Target, an FAD/FMN-containing dehydrogenase from Pseudomonas (possibly a single domain): MKYAAALLLSLLALVAHAAQPGETLAPWTLLDQYDQPYSLGADTQVLLVARDMDGAKLVKAALSEQPKGYLEARHAVFVADIQRMPALISKLFAIPAMRDYSYRVLLDRDGRVASRYAGDEGKVLWLALDHGVVAARNSYADADALKAALDQAGR

Starting design, a 92-residue minibinder: SASLSLRSYRRILPRLEAYLRAIKNGRITAEEAVAEVDREIEALADDDGDEAREAKDESEFLVQAIKFYDLFDIDPEKLVATFRAYIESLAQ

Backbone model:
């Protein structure tokens, strides 16, 4: 009895800062690759988060052949945590290259947004949202699985 | 993102060039190159001295540059030439 209660409290503590179903996300605003702002709003239904370049590579693989507006049609946004990317590389190479993408990249330059969600390194975090409340949490390590999930979300 | 000194950039640019050429020529994968540099960082994990901190920062830049090359499939000679030109502009 008391060990089961301690285990449950320990599990709840581990989960509490990771944006679990039932939690309301705090608001934020990020700039995209065109220096245009996006604010997390009640109409956002899918929040995709990459913690590193390996996660961003999965998103690129899932979206590179999709048309402009693909994420927007799904009320989806993509946040890329680029705090580990050297500023020289982001300024000279990465951000200019992202302007050729068919999709918007919200740039989390210091990790202040992505760190709230505790996504896994090398994967893509999927937060399904209902008026700012997390309805579901998924993690994708495979670009084909992520692409299939995005296709399904658009039906 | 960390800013490196001019001295640090001059030390790591030849290493970056060597790694990117080895990856392009198929002698090592990007994953193997990253693992090699990560072992250097780990070997210094408990050393808090200024020289060790500088070496860890240099190695982290190298890791991120190799991962960027792998992600964007950029011409490695263009990447190195751009870094070299930037470093030379700082020396002015």
């Amino acid at each position: 009895m008391k060990y089961a209660a301690a285990l449950l409290l320990s599990l709840l503590a581990l989960v509490a800062h990771a944006a679990q179903p039932g939690e309301t996300l705090a608001p934020w605003t990020l700039l995209d690759q065109y220096d245009q702002p996006y604010s997390l709003g009640a109409d956002t239904q899918v929040l995709l988060v990459a913690r590193d370049m390996d996660g961003a590579k999965l998103v690129k693989a899932a979206l590179s052949e999709q048309p402009k507006g693909y994420l927007e049609a799904r009320h989806a946004v993509f946040v890329a945590d680029i705090q580990r990317m050297p500023a020289l590389i982001s300024k000279l190479f990465a951000i200019p290259a992202m302007r050729d993408y068919s999709y918007r990249v919200l740039l989390d330059r210091d990790g202040r947004v992505a760190s709230r969600y505790a996504g896994d390194e090398g994967k893509v975090l999927w937060l399904a949202l209902d008026h700012g409340v997390v309805a579901a949490r998924n993690s994708y390590a495979d670009a084909d699985a992520l692409k299939a999930a995005l296709d399904q979300a658009g039906r | 993102s960390a800013s490196l000194s001019l001295r640090s950039y001059r030390r790591i640019l030849p290493r970056l060039e060597a790694y990117l050429r080895a990856i392009k020529n198929g002698r090592i994968t990007a994953e193997e190159a990253v693992a090699e540099v990560d072992r250097e960082i780990e070997a210094l994990a408990d050393d808090d001295g200024d020289e060790a901190r500088e070496a860890k920062d240099e190695s982290e830049f190298l890791v991120q540059a190799i991962k960027f090359y792998d992600l964007f499939d950029i011409d490695p000679e263009k990447l190195v030439a751009t870094f070299r030109a930037y470093i030379e502009s700082l020396a002015q």

The site is largely nonpolar. It comprises a helical stretch of the target bearing Leu88, Ile89 and Phe93, the preceding loop with Arg84 and Pro86, and a neighboring helix with Met53 and Lys57. The binder engages it mainly through helices 3 and 4. All structures and changes in binding described here come from computation, not measurement. Each trial is made on, and compared with, the best design so far, termed the baseline.

## Trial 1: Y9V

Tyr9, in binder helix 1, rests against target Leu88. With Y9V, the binder is predicted to bind as before. Val9 only grazes Leu88, which suggests that the fuller contact contributes little on its own. Tyr9 is retained.

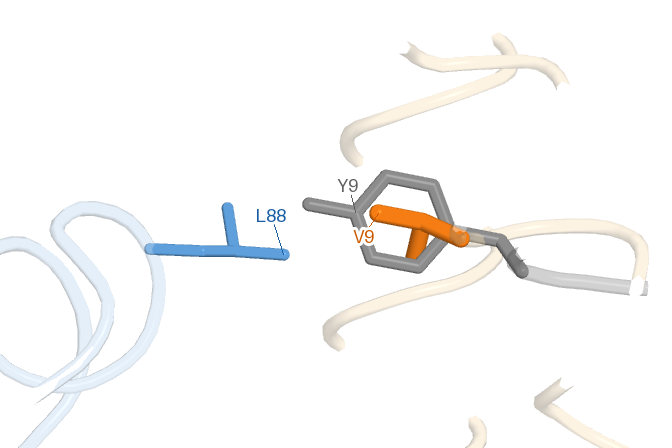
Y9V beside target Leu88, with the old side chain in gray, the new one in orange and target residues in blue. The close-ups each come from a single predicted structure, whose polar contacts are dashed; the discussion ignores those that don't recur across predictions.

## Trial 2: T82Y

Thr82, in binder helix 4, contacts target Phe93. Against the baseline, T82Y is predicted to tie on binding. Tyr82 gives up Phe93 and only brushes target Leu92. Elsewhere, binder Phe72 gains target Tyr101, while binder Glu60 loses its salt bridge to target Arg84 and binder Phe61 leaves target Pro86. These changes may offset one another. The mutation is not kept.

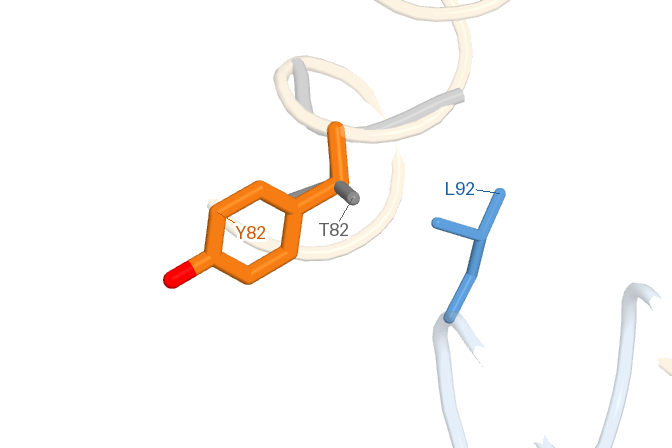
T82Y near target Leu92, with the old binder superimposed on the new pose.

## Trial 3: Q64L

Gln64, in binder helix 3, lies against target Met53, Arg84 and Pro86. Computed affinity is maintained with Q64L. Leu64 keeps only Pro86, and the salt bridge from binder Glu60 to target Arg84 is again absent, so that pairing appears dispensable. Gln64 stays.

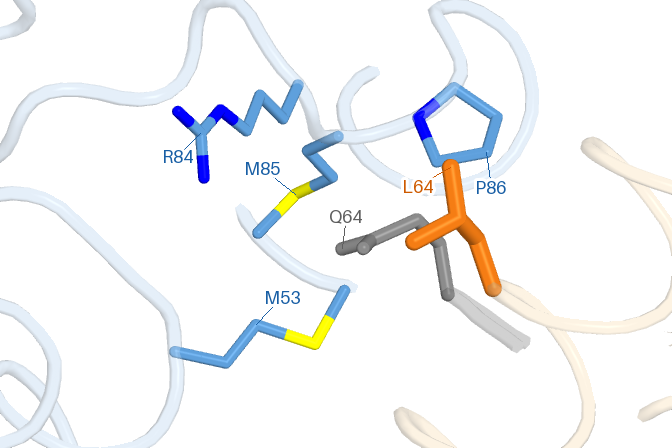
Q64L with target Met53, Arg84, Met85 and Pro86.

## Trial 4: T82M

T82M puts a long, flexible side chain in place of the binder threonine that meets target Phe93. The prediction is worse binding. The variant cannot be placed reliably on the target, so no contacts are available to explain the loss. Size alone is an unlikely cause, since tyrosine is tolerated here. The baseline is unchanged.

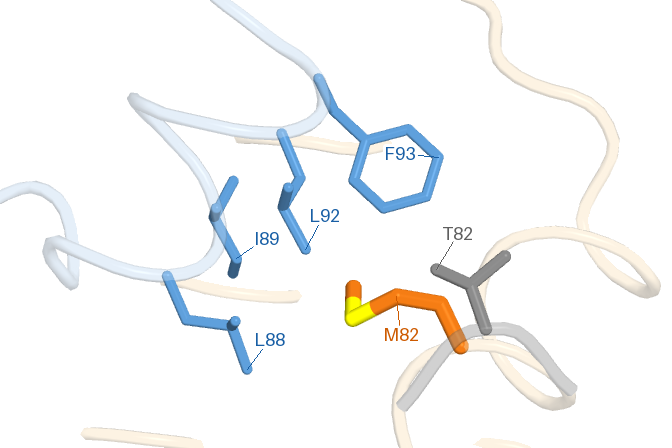
T82M with target Leu88, Ile89, Leu92 and Phe93.

## Trial 5: S1Q

Ser1, at the binder's N terminus, has no stable contact with the target. If S1Q is made, binding is expected to be comparable. Gln1 forms a hydrogen bond to the backbone of target Ala87, but such a bond at a chain end may barely repay the cost of displacing water and ordering the side chain. The mutation is set aside.

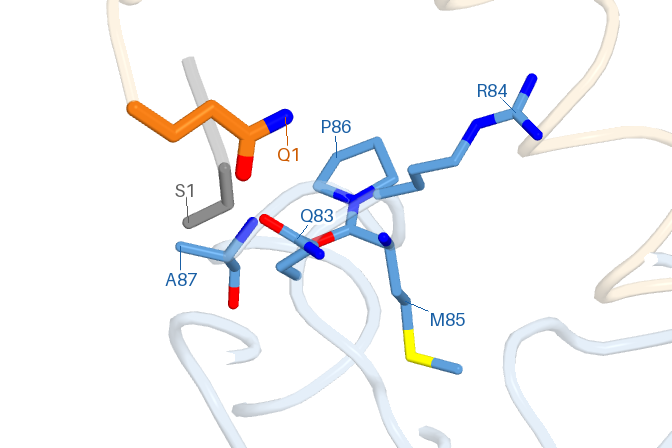
S1Q with target residues Gln83 through Ala87.

## Trial 6: S1E

S1E replaces the same unengaged binder serine with an acidic residue. Following this mutation, the binder is predicted to bind as tightly as the baseline. Glu1 makes only marginal contact with target Ala87, consistent with a terminus that matters little to the interface. It is not carried forward.

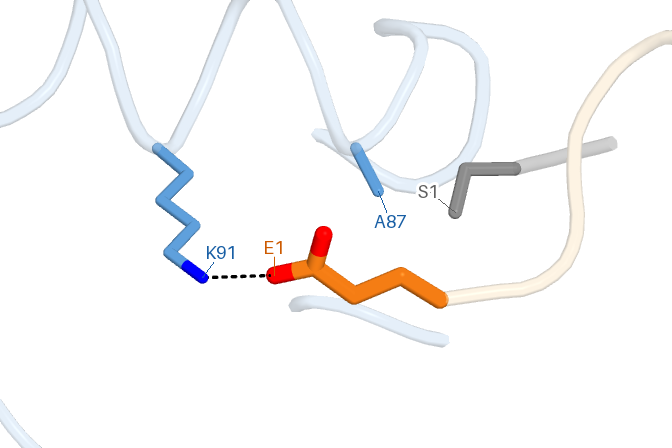
S1E near target Ala87 and Lys91, with the old binder superimposed on the new pose.

## Trial 7: S1N/A65L

This trial changes both Ser1, which has no steady partner, and Ala65 in binder helix 3, which just reaches target Ile89. With S1N/A65L, the binder is predicted to bind more readily.

Asn1 remains unengaged, whereas Leu65 sits against target Ile89 and Phe93. Binder Glu60 loses its salt bridge to target Arg84, and binder Phe83 loses target Leu88. Leucine plausibly fills nonpolar space that alanine leaves open, although neither mutation is tested alone and the gain belongs to the pair. Both enter the baseline.

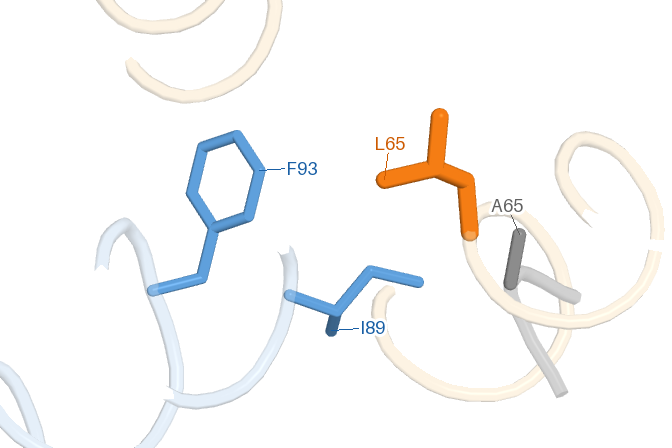
A65L with target Ile89 and Phe93.

## Trial 8: F68V

Phe68, in binder helix 3, spans target Met53, Ile89, Phe93 and Ala94. Against the baseline, F68V wins on predicted binding by a wide margin.

Val68 keeps Met53 and Ile89, gives up Phe93 and Ala94, and adds target Met85. Binder Lys67 also regains the contact with target Met53 seen in the starting design. One interpretation is that the ring is too bulky here, perhaps because Leu65 now lies a helical turn away, and that valine lets the helix seat better. F68V is carried forward.

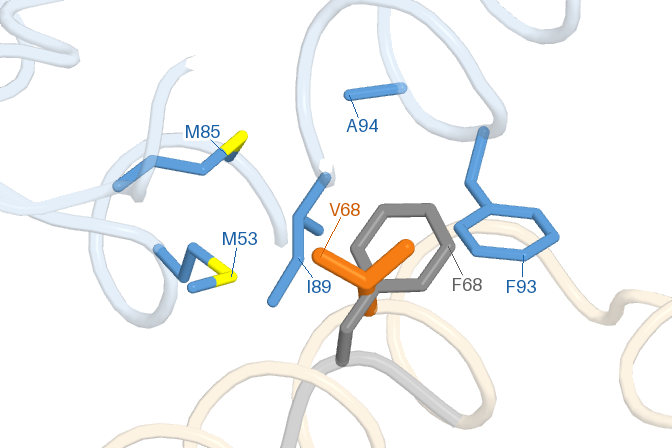
F68V with target Met53, Met85, Ile89, Phe93 and Ala94.

## Trial 9: E77D

Glu77, in binder helix 4, makes no persistent contact with the target. Modelled affinity is maintained with E77D. Asp77 likewise has no target partner, and shortening a side chain outside the interface while preserving its charge probably disturbs little. Glu77 remains.

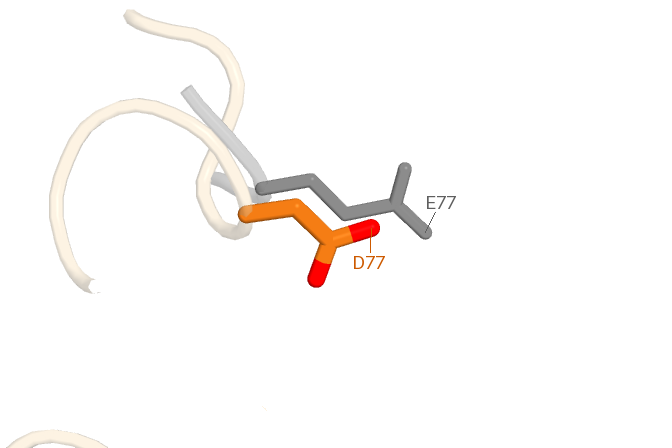
E77D, with no target residue near enough to be drawn.

## Trial 10: L71M/Y86M

Leu71, in binder helix 3, contacts target Met53, Ala56 and Lys57, and its backbone forms a hydrogen bond with target Lys60. Tyr86, in binder helix 4, covers target Leu88 and Leu92. For L71M/Y86M, the prediction is no change in binding.

Met71 preserves the leucine's interactions and adds packing against Lys60, while Met86 retains both target leucines. Methionine seems an adequate substitute at each position, though opposing effects cannot be excluded. Neither mutation is kept.

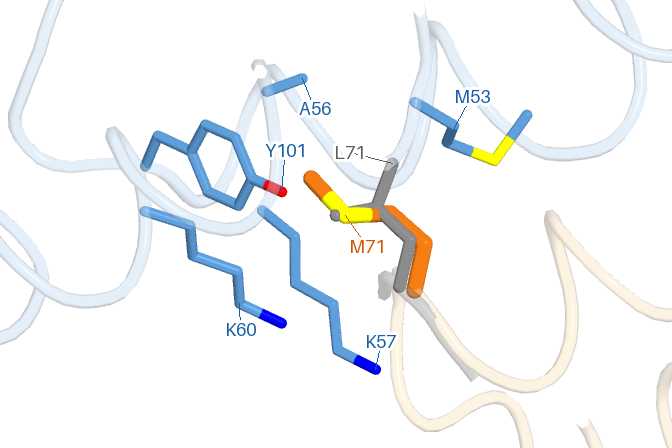
L71M with target Met53, Ala56, Lys57, Lys60 and Tyr101.

## Trial 11: L71F

L71F introduces an aromatic ring where binder Leu71 meets target Met53, Ala56 and Lys57. If this mutation is made, binding is expected to be better.

Phe71 lies against those residues and target Lys60, keeping the backbone hydrogen bond. The gain comes although binder Val68 leaves target Met53, and binder Asp70 and Asp73 lose their salt bridges to target Lys57 and Lys60, respectively. Methionine reaches the same residues in trial 10 without evident benefit, so the advantage may lie in how a flat, rigid ring covers this helix, including the nonpolar stems of its lysines. L71F joins the baseline.

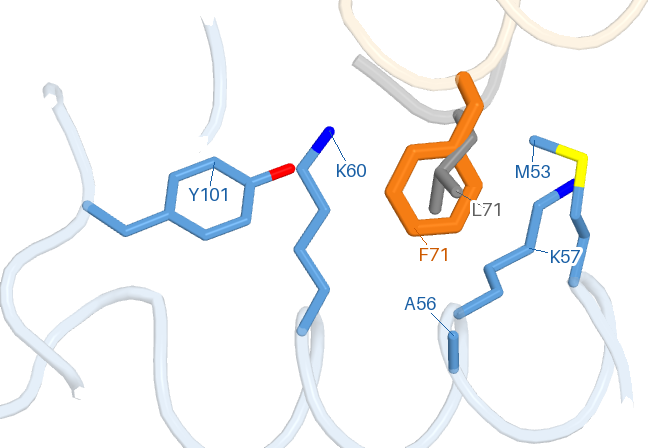
L71F with target Met53, Ala56, Lys57, Lys60 and Tyr101.

## Trial 12: L79M

Leu79, in binder helix 4, abuts target Phe93. Following L79M, the binder is predicted to hold the target as tightly as the baseline does. Met79 keeps this contact, and binder Ile74 also meets the Phe93 ring. Similarly sized nonpolar side chains appear interchangeable here. Leu79 is retained.

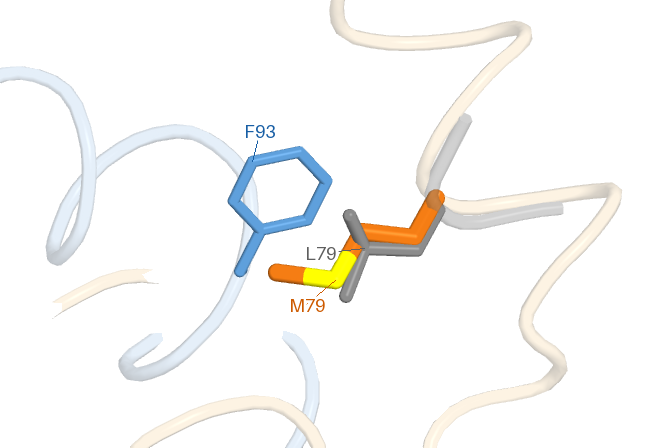
L79M beside target Phe93.

## Trial 13: F71I

Binder Phe71 covers target Met53, Ala56, Lys57 and Lys60. With F71I, the binder is predicted to bind less readily.

Ile71 reaches only Met53 and Lys57, and the backbone hydrogen bond to Lys60 is lost. Binder Val68 trades target Met85 for Phe93, binder Ile74 also gains Phe93, and binder Asp73 recovers its salt bridge to Lys60. These additions apparently cannot compensate for the poorer coverage by a smaller, β-branched side chain. Phe71 stays.

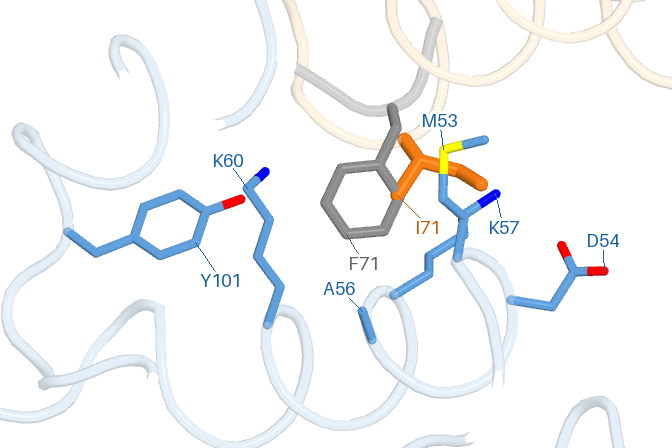
F71I with target Met53, Asp54, Ala56, Lys57, Lys60 and Tyr101.

## Trial 14: L65W

Binder Leu65 sits against target Ile89 and Phe93. With L65W, predicted binding falls far behind the baseline. Trp65 keeps only Ile89. Binder Ile74 gains target Phe93, but binder Tyr9 loses target Leu88 and binder Tyr86 loses target Leu92. Losses on helices 1 and 4 suggest that the indole is too large for this space and shifts the surrounding interface. The mutation is discarded.

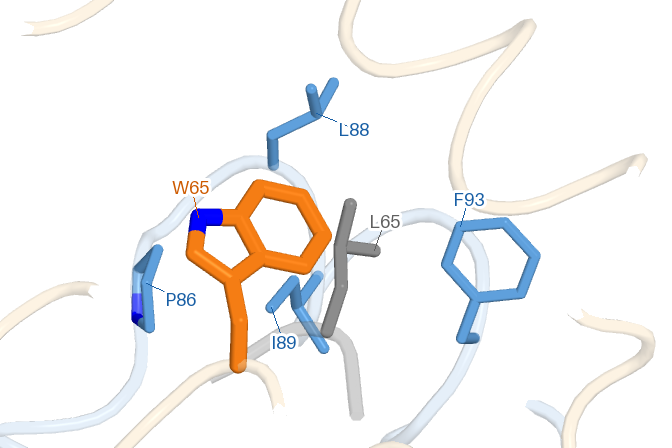
L65W with target Pro86, Leu88, Ile89 and Phe93.

## Trial 15: L79D

L79D places a carboxylate where binder Leu79 meets target Phe93. Computed affinity worsens sharply. Asp79 still touches Phe93, so the pattern of contacts does not account for the result. The likely cost is that of stripping water from a charge beside a nonpolar ring, which neither leucine nor methionine incurs. Aspartate may also destabilize helix 4. The baseline keeps Leu79.

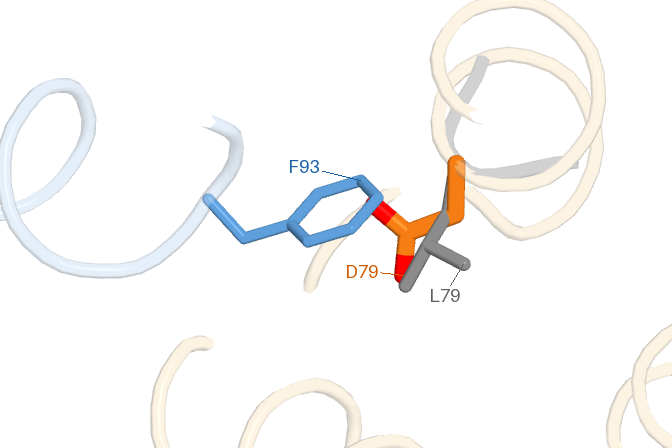
L79D beside target Phe93.

## Trial 16: Y86F

Y86F removes the hydroxyl from binder Tyr86, which lies over target Leu88 and Leu92. No change in binding is predicted. Phe86 contacts both leucines, as methionine does in trial 10, suggesting that nonpolar surface matters more here than the hydroxyl. Tyr86 is retained.

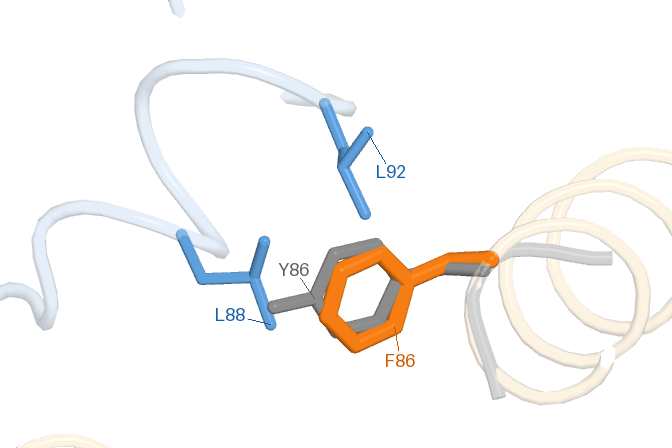
Y86F with target Leu88 and Leu92.

## Resulting design and site preferences

The best design is that of trial 11, which carries S1N/A65L/F68V/L71F and is predicted to bind far better than the start, with a confidently modelled interface.

Its sequence: NASLSLRSYRRILPRLEAYLRAIKNGRITAEEAVAEVDREIEALADDDGDEAREAKDESEFLVQLIKVYDFFDIDPEKLVATFRAYIESLAQ

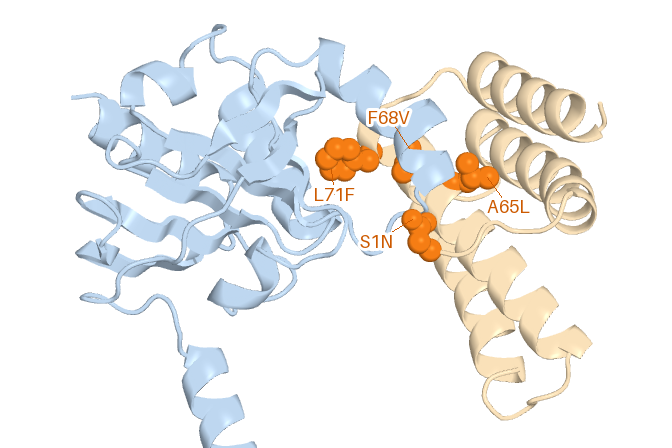
The whole final complex, with the target in pale blue, the binder in pale orange and side chains that differ from the start as orange spheres.

The predictions favor a nonpolar face on binder helix 3, with side-chain size matched to each position. They favor leucine at 65 against target Ile89 and Phe93, a compact valine at 68 against target Met85 and Ile89, and phenylalanine at 71 across target Met53, Ala56, Lys57 and Lys60. On either side, binder Phe61 covers target Pro86, Leu88 and Ile89, and binder Phe72 covers target Ala94, Ala97, Met98 and Tyr101, though neither position is varied here.

On binder helix 4, position 79 suits leucine or methionine beside target Phe93, and position 86 accepts tyrosine, phenylalanine and probably methionine over target Leu88 and Leu92. Polar contacts at the rim appear secondary: an added N-terminal hydrogen bond brings no predicted gain, and salt bridges are lost in variants that improve.

The predictions argue against isoleucine at binder position 71 and methionine at 82, and most strongly against tryptophan at 65, phenylalanine at 68 alongside Leu65, and a charged aspartate at 79.